The site on this HMA domain-containing protein from Sulfolobaceae poses a mixed chemical problem. A helix presents charged side chains around a tyrosine and a valine, while the neighbouring strand offers backbone hydrogen-bonding groups and both polar and greasy side chains. The binder, a nanobody, has to suit both surfaces.

Target: MQEISFKVSGIYCENCVRKVYKALSTLKGVTDIQIIPNFNEEYAEVRLKCERKIPKEEIEDVISEVSQETPYHEYKVIWVKRRLLFS

Starting nanobody: QVQLVESGGGLVQAGGSLRLSCAASGSTYIIPYMGWYRQAPGKQRELVAAIDLLGGTDYADSVKGRFTISRGNAKNTVYLQMNSLSVEDTAVYYCAASATGNLRTTLRNVKYDYWGQGTQVTVSS

In silico complex, binder last:
Amino acid sequence: MQEISFKVSGIYCENCVRKVYKALSTLKGVTDIQIIPNFNEEYAEVRLKCERKIPKEEIEDVISEVSQETPYHEYKVIWVKRRLLFS
Amino acid sequence: QVQLVESGGGLVQAGGSLRLSCAASGSTYIIPYMGWYRQAPGKQRELVAAIDLLGGTDYADSVKGRFTISRGNAKNTVYLQMNSLSVEDTAVYYCAASATGNLRTTLRNVKYDYWGQGTQVTVSS
């Protein structure tokens, strides 16, 4: 079991969270997705549980795709130190 | 911890409509599974409707076509629109929420960790 943590910028409402959640759910091997939004600062913290190592590029690609499909929304993955993401 | 607050219950005549609301507080994360259960006097609590973050829904057969569950724009908020109510719909309605987002579960098999206090719906003939 692998865990991957990161932030996604551009998250200012629950609908943004649902779209990002849907995109991340398409990643092969993901078994659990936890999203902690900070709507005031327009980002969300994400933790994935995975059956495999998922390349960072795959995560960036699915977020970029949903960003391009969503007018007026620019979602971008931000890679941070893991201990800072959930403290 | 997570606290669920239901509202919108009350007394309505048969054939009428009600809209229940539930908001979860105390959760830092977006709750992936939420649902409505009901319990009539002398009966066991039963699933009415459930919803996930992907737009998936499931309904008890007895309410299909009459009730609609939806997620609101506000964080961790769900609604139950109840139309064409009959006396058999009289019950206490409970909101429920999961602690985890297990992607491999089905909506009918979700284990709910948090429950509201319930709101009474009474349908008169």

All structures and outcomes here are computed, and none has been checked by experiment. Numbering is sequential along each chain, with no antibody scheme.

Initially, the binder's CDR1 pairs with the target strand, its CDR2 leucines lie against the helix, and its CDR3 reaches the strand's beginning. Each variant is compared with the current lead, at first this starting design.

## Positions 29, 30 and 101

Tyr29 to Trp, Ile30 to Val and Gly101 to Arg are together predicted to destabilize the complex severely. Binder Tyr29 normally rests on target Gln34, and Gly101 skims target Tyr21 and the strand. Bulkier residues may not fit, but the variant has no reliable pose to check.

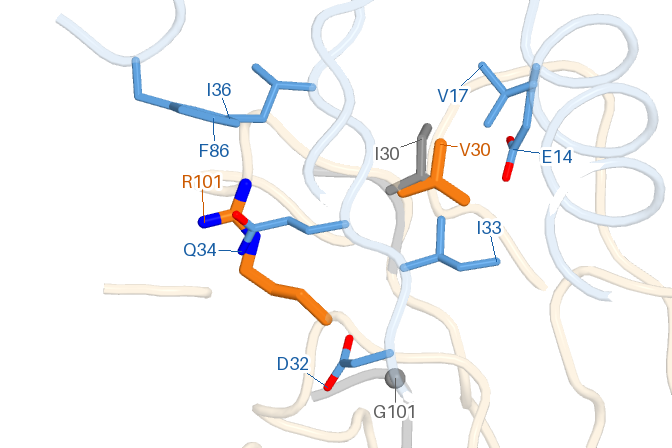
Gly101 to Arg and Ile30 to Val on the earlier pose, with old side chains gray, new ones orange and target residues, including Val17 and Asp32, blue. These views use one predicted model apiece and draw its polar contacts as dashes; the discussion ignores those that don't recur across predictions.

## Positions 29, 30 and 53

Combining Tyr29 to Asp, Ile30 to Ala and Leu53 to Ile brings a large predicted loss. All three original side chains lie against the target, Leu53 on its Arg18 and Tyr21. Shedding nonpolar surface is a plausible cause, though the new contacts are uncertain.

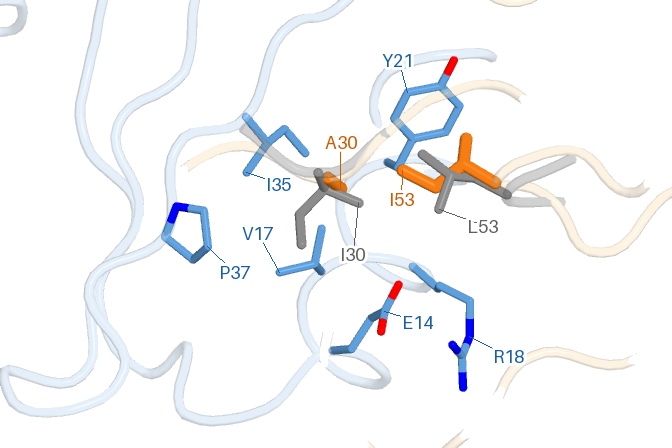
Ile30 to Ala and Leu53 to Ile on the earlier pose, beside target Val17, Arg18 and Tyr21.

## Position 30

Alone, Ile30 to Val leaves predicted binding about the same and is not adopted. Valine preserves the packing against target Glu14, Val17 and Pro37 and the backbone hydrogen bond to target Ile35, although binder Asn76 loses its bond to Glu14. The first variant's loss therefore probably involves its other substitutions.

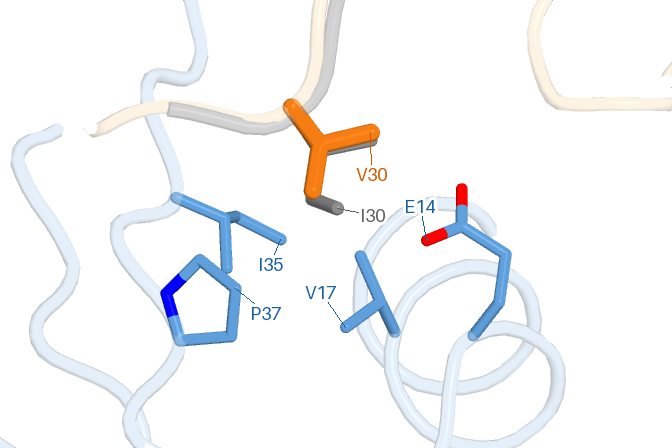
Ile30 to Val among target Glu14, Val17, Ile35 and Pro37.

## Positions 101 and 104

A variant with Gly101 to Lys and Arg104 to Tyr is far inferior by the score. It removes the arginine that forms a salt bridge with target Glu51 and adds a long side chain close to the strand. Either could matter, and no dependable pose emerges.

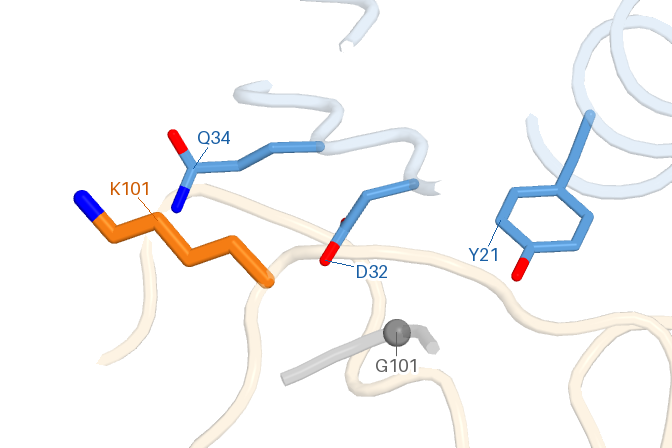
Gly101 to Lys on the earlier pose, near target Tyr21, Asp32 and Gln34.

## Positions 99, 103 and 109

Ala99 to Ser, Leu103 to Pro and Asn109 to Asp are predicted to improve binding, and all three enter the current lead. Proline keeps leucine's contacts with target Ser25, Val30 and Ile33 but gives up Tyr21 and Thr31, including a backbone hydrogen bond. Ser99 only grazes target Gln34, and Asp109 makes no lasting contact.

Elsewhere, binder Leu54 gains packing on target Arg18, and binder Arg104 bonds to the backbone of target Ser25. Target Glu14 trades its links to binder Arg71 and Asn76 for one to Ala74. Proline's ring may steady CDR3, but this variant cannot separate the three substitutions.

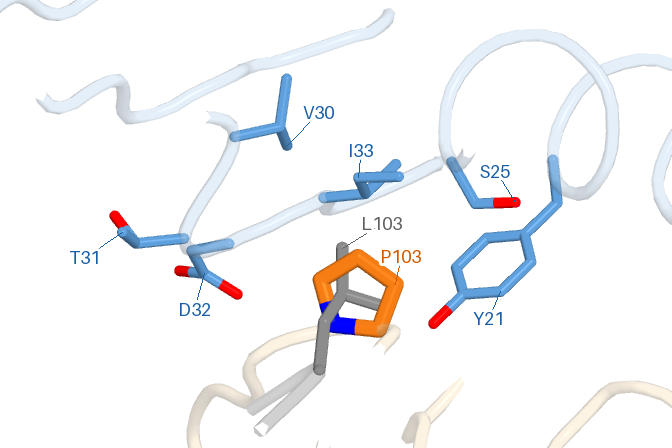
Leu103 to Pro beside target Tyr21, Ser25, Val30, Thr31 and Ile33.

## Positions 29 and 102

Pairing Tyr29 to Ser with Asn102 to Tyr is predicted to impair binding sharply. Serine lacks the ring that covers target Gln34, while tyrosine adds bulk where Asn102 packs and pairs backbones with target Thr31. The resulting arrangement is too uncertain to assign blame.

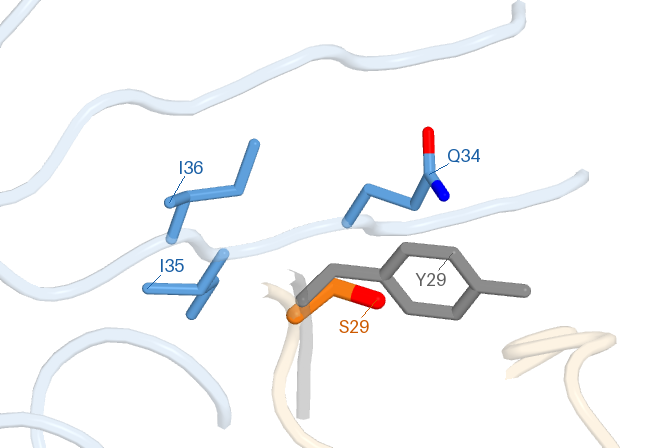
Tyr29 to Ser near target Gln34, Ile35 and Ile36.

## Positions 102 and 104

With Asn102 to Asp and Arg104 to Ala, the predicted loss is large. Alanine cannot reproduce arginine's hydrogen bonds to the target backbone at Ser25 and Leu27, and the new aspartate might be repelled by target Asp32. Without a trustworthy pose, both explanations remain inferences.

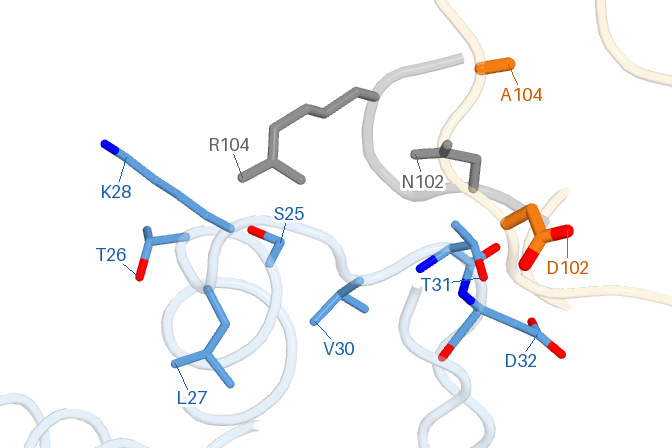
Asn102 to Asp and Arg104 to Ala on the earlier pose, with target Ser25, Leu27, Thr31 and Asp32.

## Positions 54, 102 and 104

Leu54 to Tyr, Asn102 to Tyr and Arg104 to Leu are predicted to destabilize the complex greatly. Binder Leu54 normally sits against target Arg18, Tyr21 and Lys22, so this variant alters helix packing along with CDR3's polar residues. It cannot be placed confidently on the target.

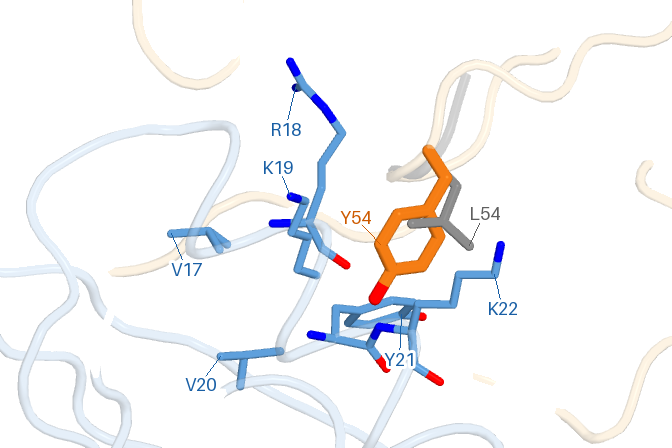
Leu54 to Tyr on the earlier pose, against target Arg18, Tyr21 and Lys22.

## Position 98

Ser98 to Arg is inferior by the score. Serine has no steady partner, whereas arginine forms a salt bridge with target Asp32. However, despite some new helix contacts, binder Ala74, Gly101 and Arg104 lose hydrogen bonds, and binder Arg71 approaches the like-charged target Arg18. The ion pair seems to cost more than it returns.

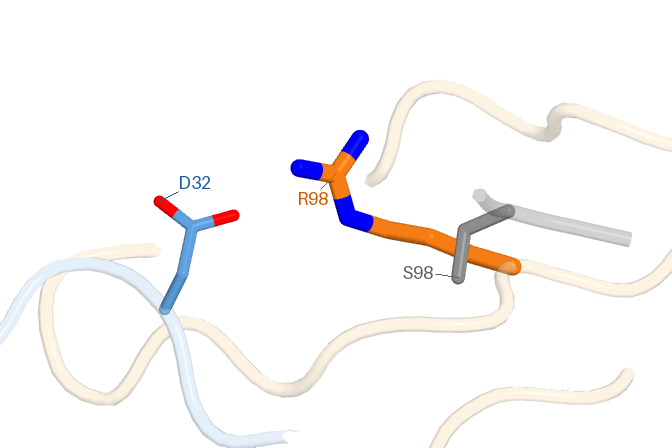
Ser98 to Arg with target Asp32.

## Positions 100, 101 and 102

Changing Thr100 to Gln, Gly101 to Pro and Asn102 to Thr produces a steep predicted loss. The original stretch lies along target Thr31 and Asp32, making backbone hydrogen bonds. Proline lacks glycine's amide hydrogen and flexibility, which could disrupt this pairing, but the variant's pose is unresolved.

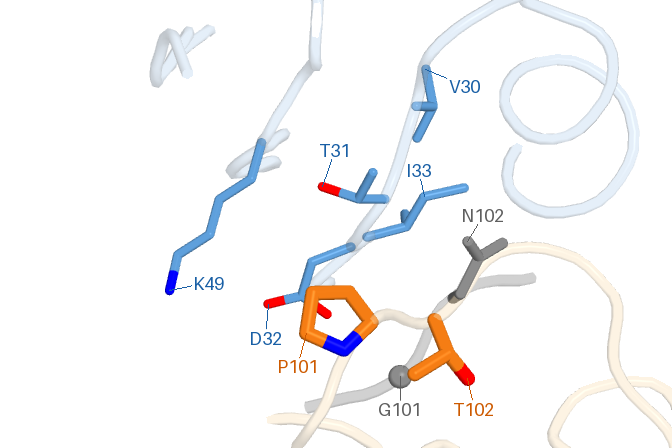
Gly101 to Pro and Asn102 to Thr on the earlier pose, along target Thr31, Asp32 and Ile33.

## Positions 31 and 56

Together, Ile31 to Leu and Gly56 to Ser are predicted to stabilize the complex, and both join the current lead. Neither binder position touches the target consistently, before or after, so contacts do not explain the gain. An effect on loop shape is possible.

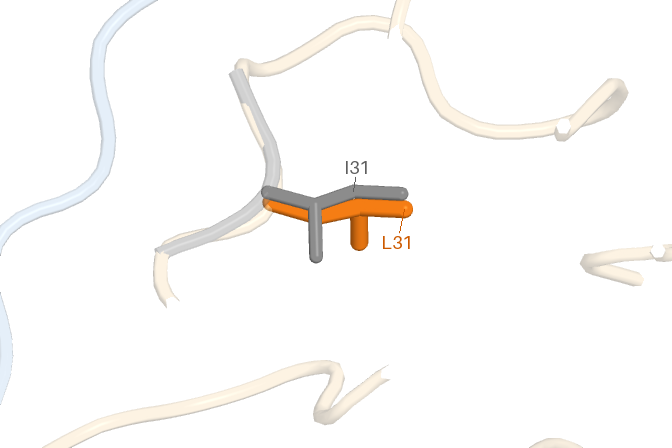
Ile31 to Leu, with no target residue close enough to draw.

## Position 105

Thr105 to Glu is predicted to impair binding. Neither side chain has a steady target contact, leaving the cause unclear. Extra negative charge may be unwelcome on a loop that runs past target Asp32.

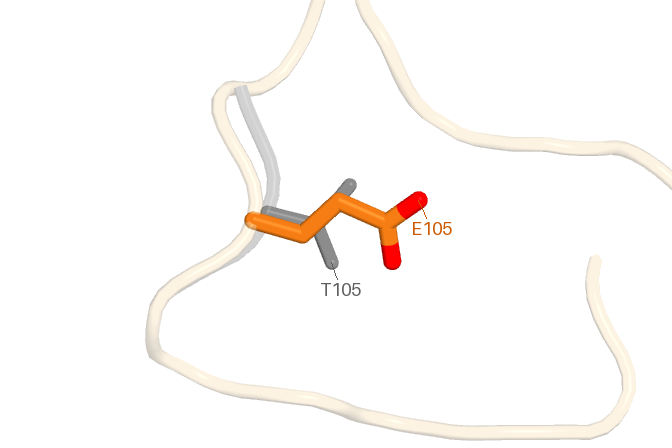
Thr105 to Glu, with no target residue in drawing range.

## Position 103

Reverting Pro103 to Leu gives a large predicted loss. Yet leucine retains proline's contacts and adds target Tyr21 and Thr31, including the backbone hydrogen bond. This isolates proline's value in the current lead and suggests that loop shape matters more here than extra contact.

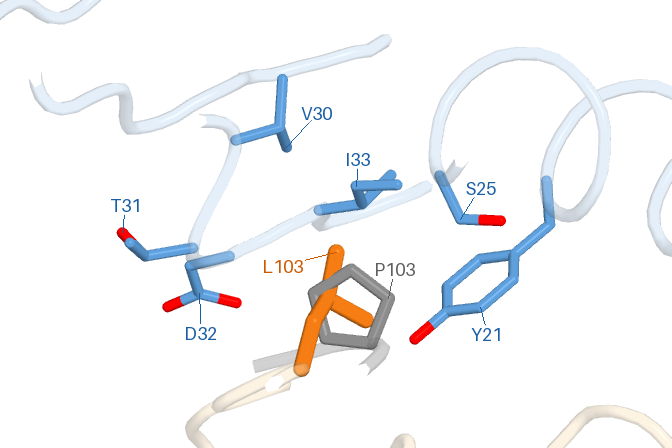
Pro103 to Leu among target Tyr21, Ser25, Val30, Thr31 and Ile33.

## Positions 102 and 103

The combination of Asn102 to Ile and Pro103 to Lys is far inferior by the score. It places a branched residue beside target Thr31 and a flexible, charged one where proline meets target Val30 and Ile33. That nonpolar patch probably suits lysine poorly, though no reliable pose confirms it.

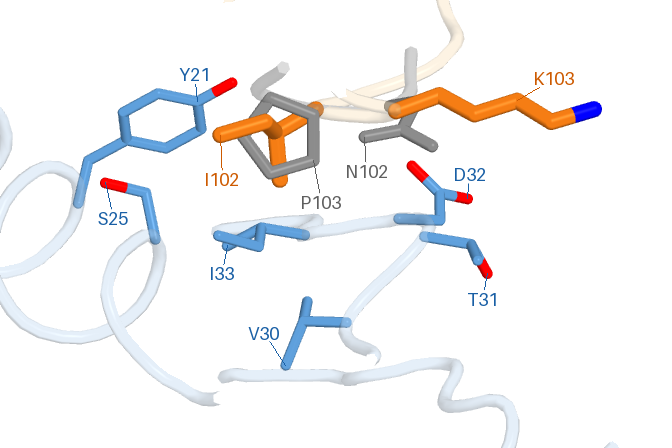
Asn102 to Ile and Pro103 to Lys near target Val30, Thr31 and Ile33.

## Position 28

Thr28 to Ile yields a predicted gain and is carried into the current lead. Threonine merely brushes target Ile36 and Leu85, whereas isoleucine settles against Ile36, plausibly a better hydrophobic match. Binder Tyr29 also reaches Ile36, binder Pro32 meets target Tyr21, and binder Ser99 hydrogen-bonds to target Gln34. These additions apparently outweigh lost contacts with target Arg18 and Glu14.

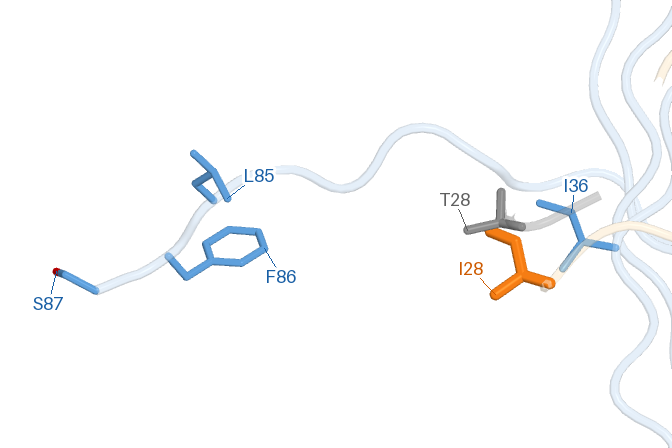
Thr28 to Ile beside target Ile36, Leu85 and Phe86.

## Position 105 in a new background

Applied to the updated lead, Thr105 to Glu is predicted to destabilize the complex severely. The residue still has no steady partner, but binder Ser99 and Thr100 lose their hydrogen bonds to target Gln34, and Pro103 leaves target Val30. Although CDR1 and the framework gain contacts, the substitution may unsettle CDR3 indirectly.

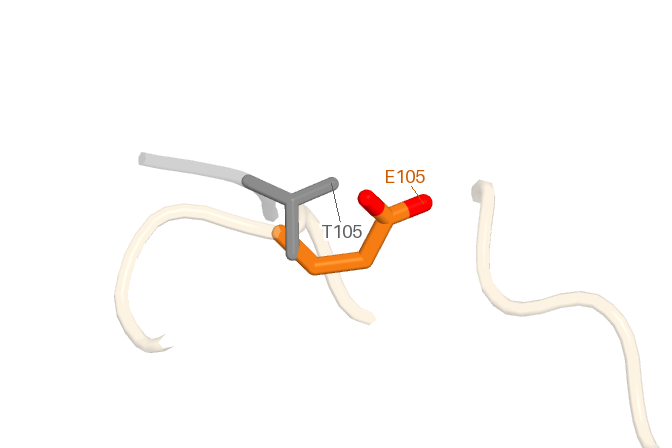
Thr105 to Glu, with no target residue near enough to show.

## An aromatic at position 103

Pro103 to Tyr is predicted to impair binding greatly. Tyrosine keeps proline's partners, adds target Tyr21 and Asp32, and hydrogen-bonds to the backbone of target Ser25. Other contacts shift both ways, with binder Pro32, Ser99 and Thr100 losing interactions with target Tyr21, Gln34 and Asp32, respectively. As with leucine, touching more of the target seems not to replace proline's compact, constrained shape.

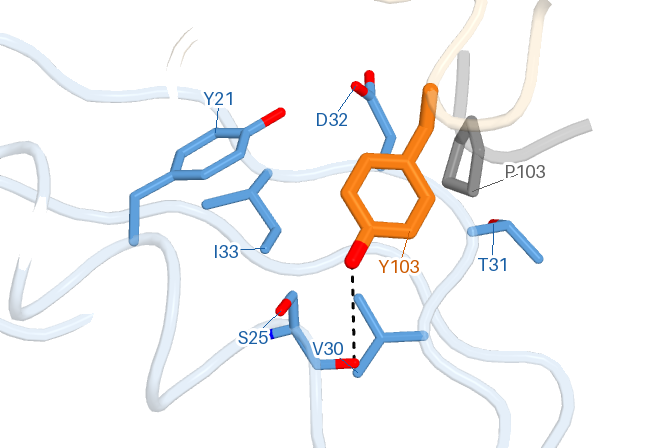
Pro103 to Tyr, with the old binder laid onto the new pose, near target Tyr21, Ser25 and Asp32.

## What the predictions favor

The best design, far superior to the start by the score, carries Thr28 to Ile, Ile31 to Leu, Gly56 to Ser, Ala99 to Ser, Leu103 to Pro and Asn109 to Asp.

Final nanobody: QVQLVESGGGLVQAGGSLRLSCAASGSIYILPYMGWYRQAPGKQRELVAAIDLLGSTDYADSVKGRFTISRGNAKNTVYLQMNSLSVEDTAVYYCAASSTGNPRTTLRDVKYDYWGQGTQVTVSS

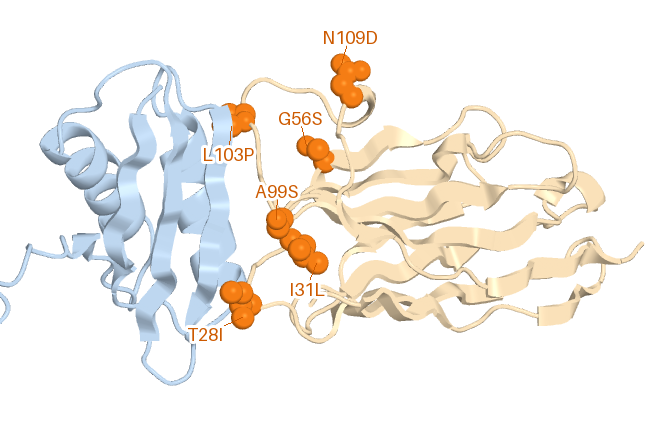
The final complex, with the target pale blue, the binder pale orange and the substituted side chains as orange spheres.

The predictions favor nonpolar packing from CDR1 and CDR2. Binder Ile28 and Tyr29 cover target Ile36, while Ile30, where valine serves about equally, pairs with the backbone of target Ile35. Binder Pro32, Leu53 and Leu54 gather around target Tyr21. Salt bridges join binder Arg71 and Arg104 to target Glu14 and Glu51.

In CDR3, they favor small or polar residues along the strand: Ser99 and Thr100 bonding to target Gln34, Gly101 pairing with target Ile33, and Asn102 against target Thr31. The clearest preference is for proline at 103, over leucine or tyrosine.

They disfavor arginine at binder position 98 and glutamate at 105. Every variant replacing binder Tyr29, Gly101, Asn102 or Arg104 also shows a large predicted loss, though always alongside other substitutions. A new contact appears most useful here when it leaves CDR3's fit along the strand intact.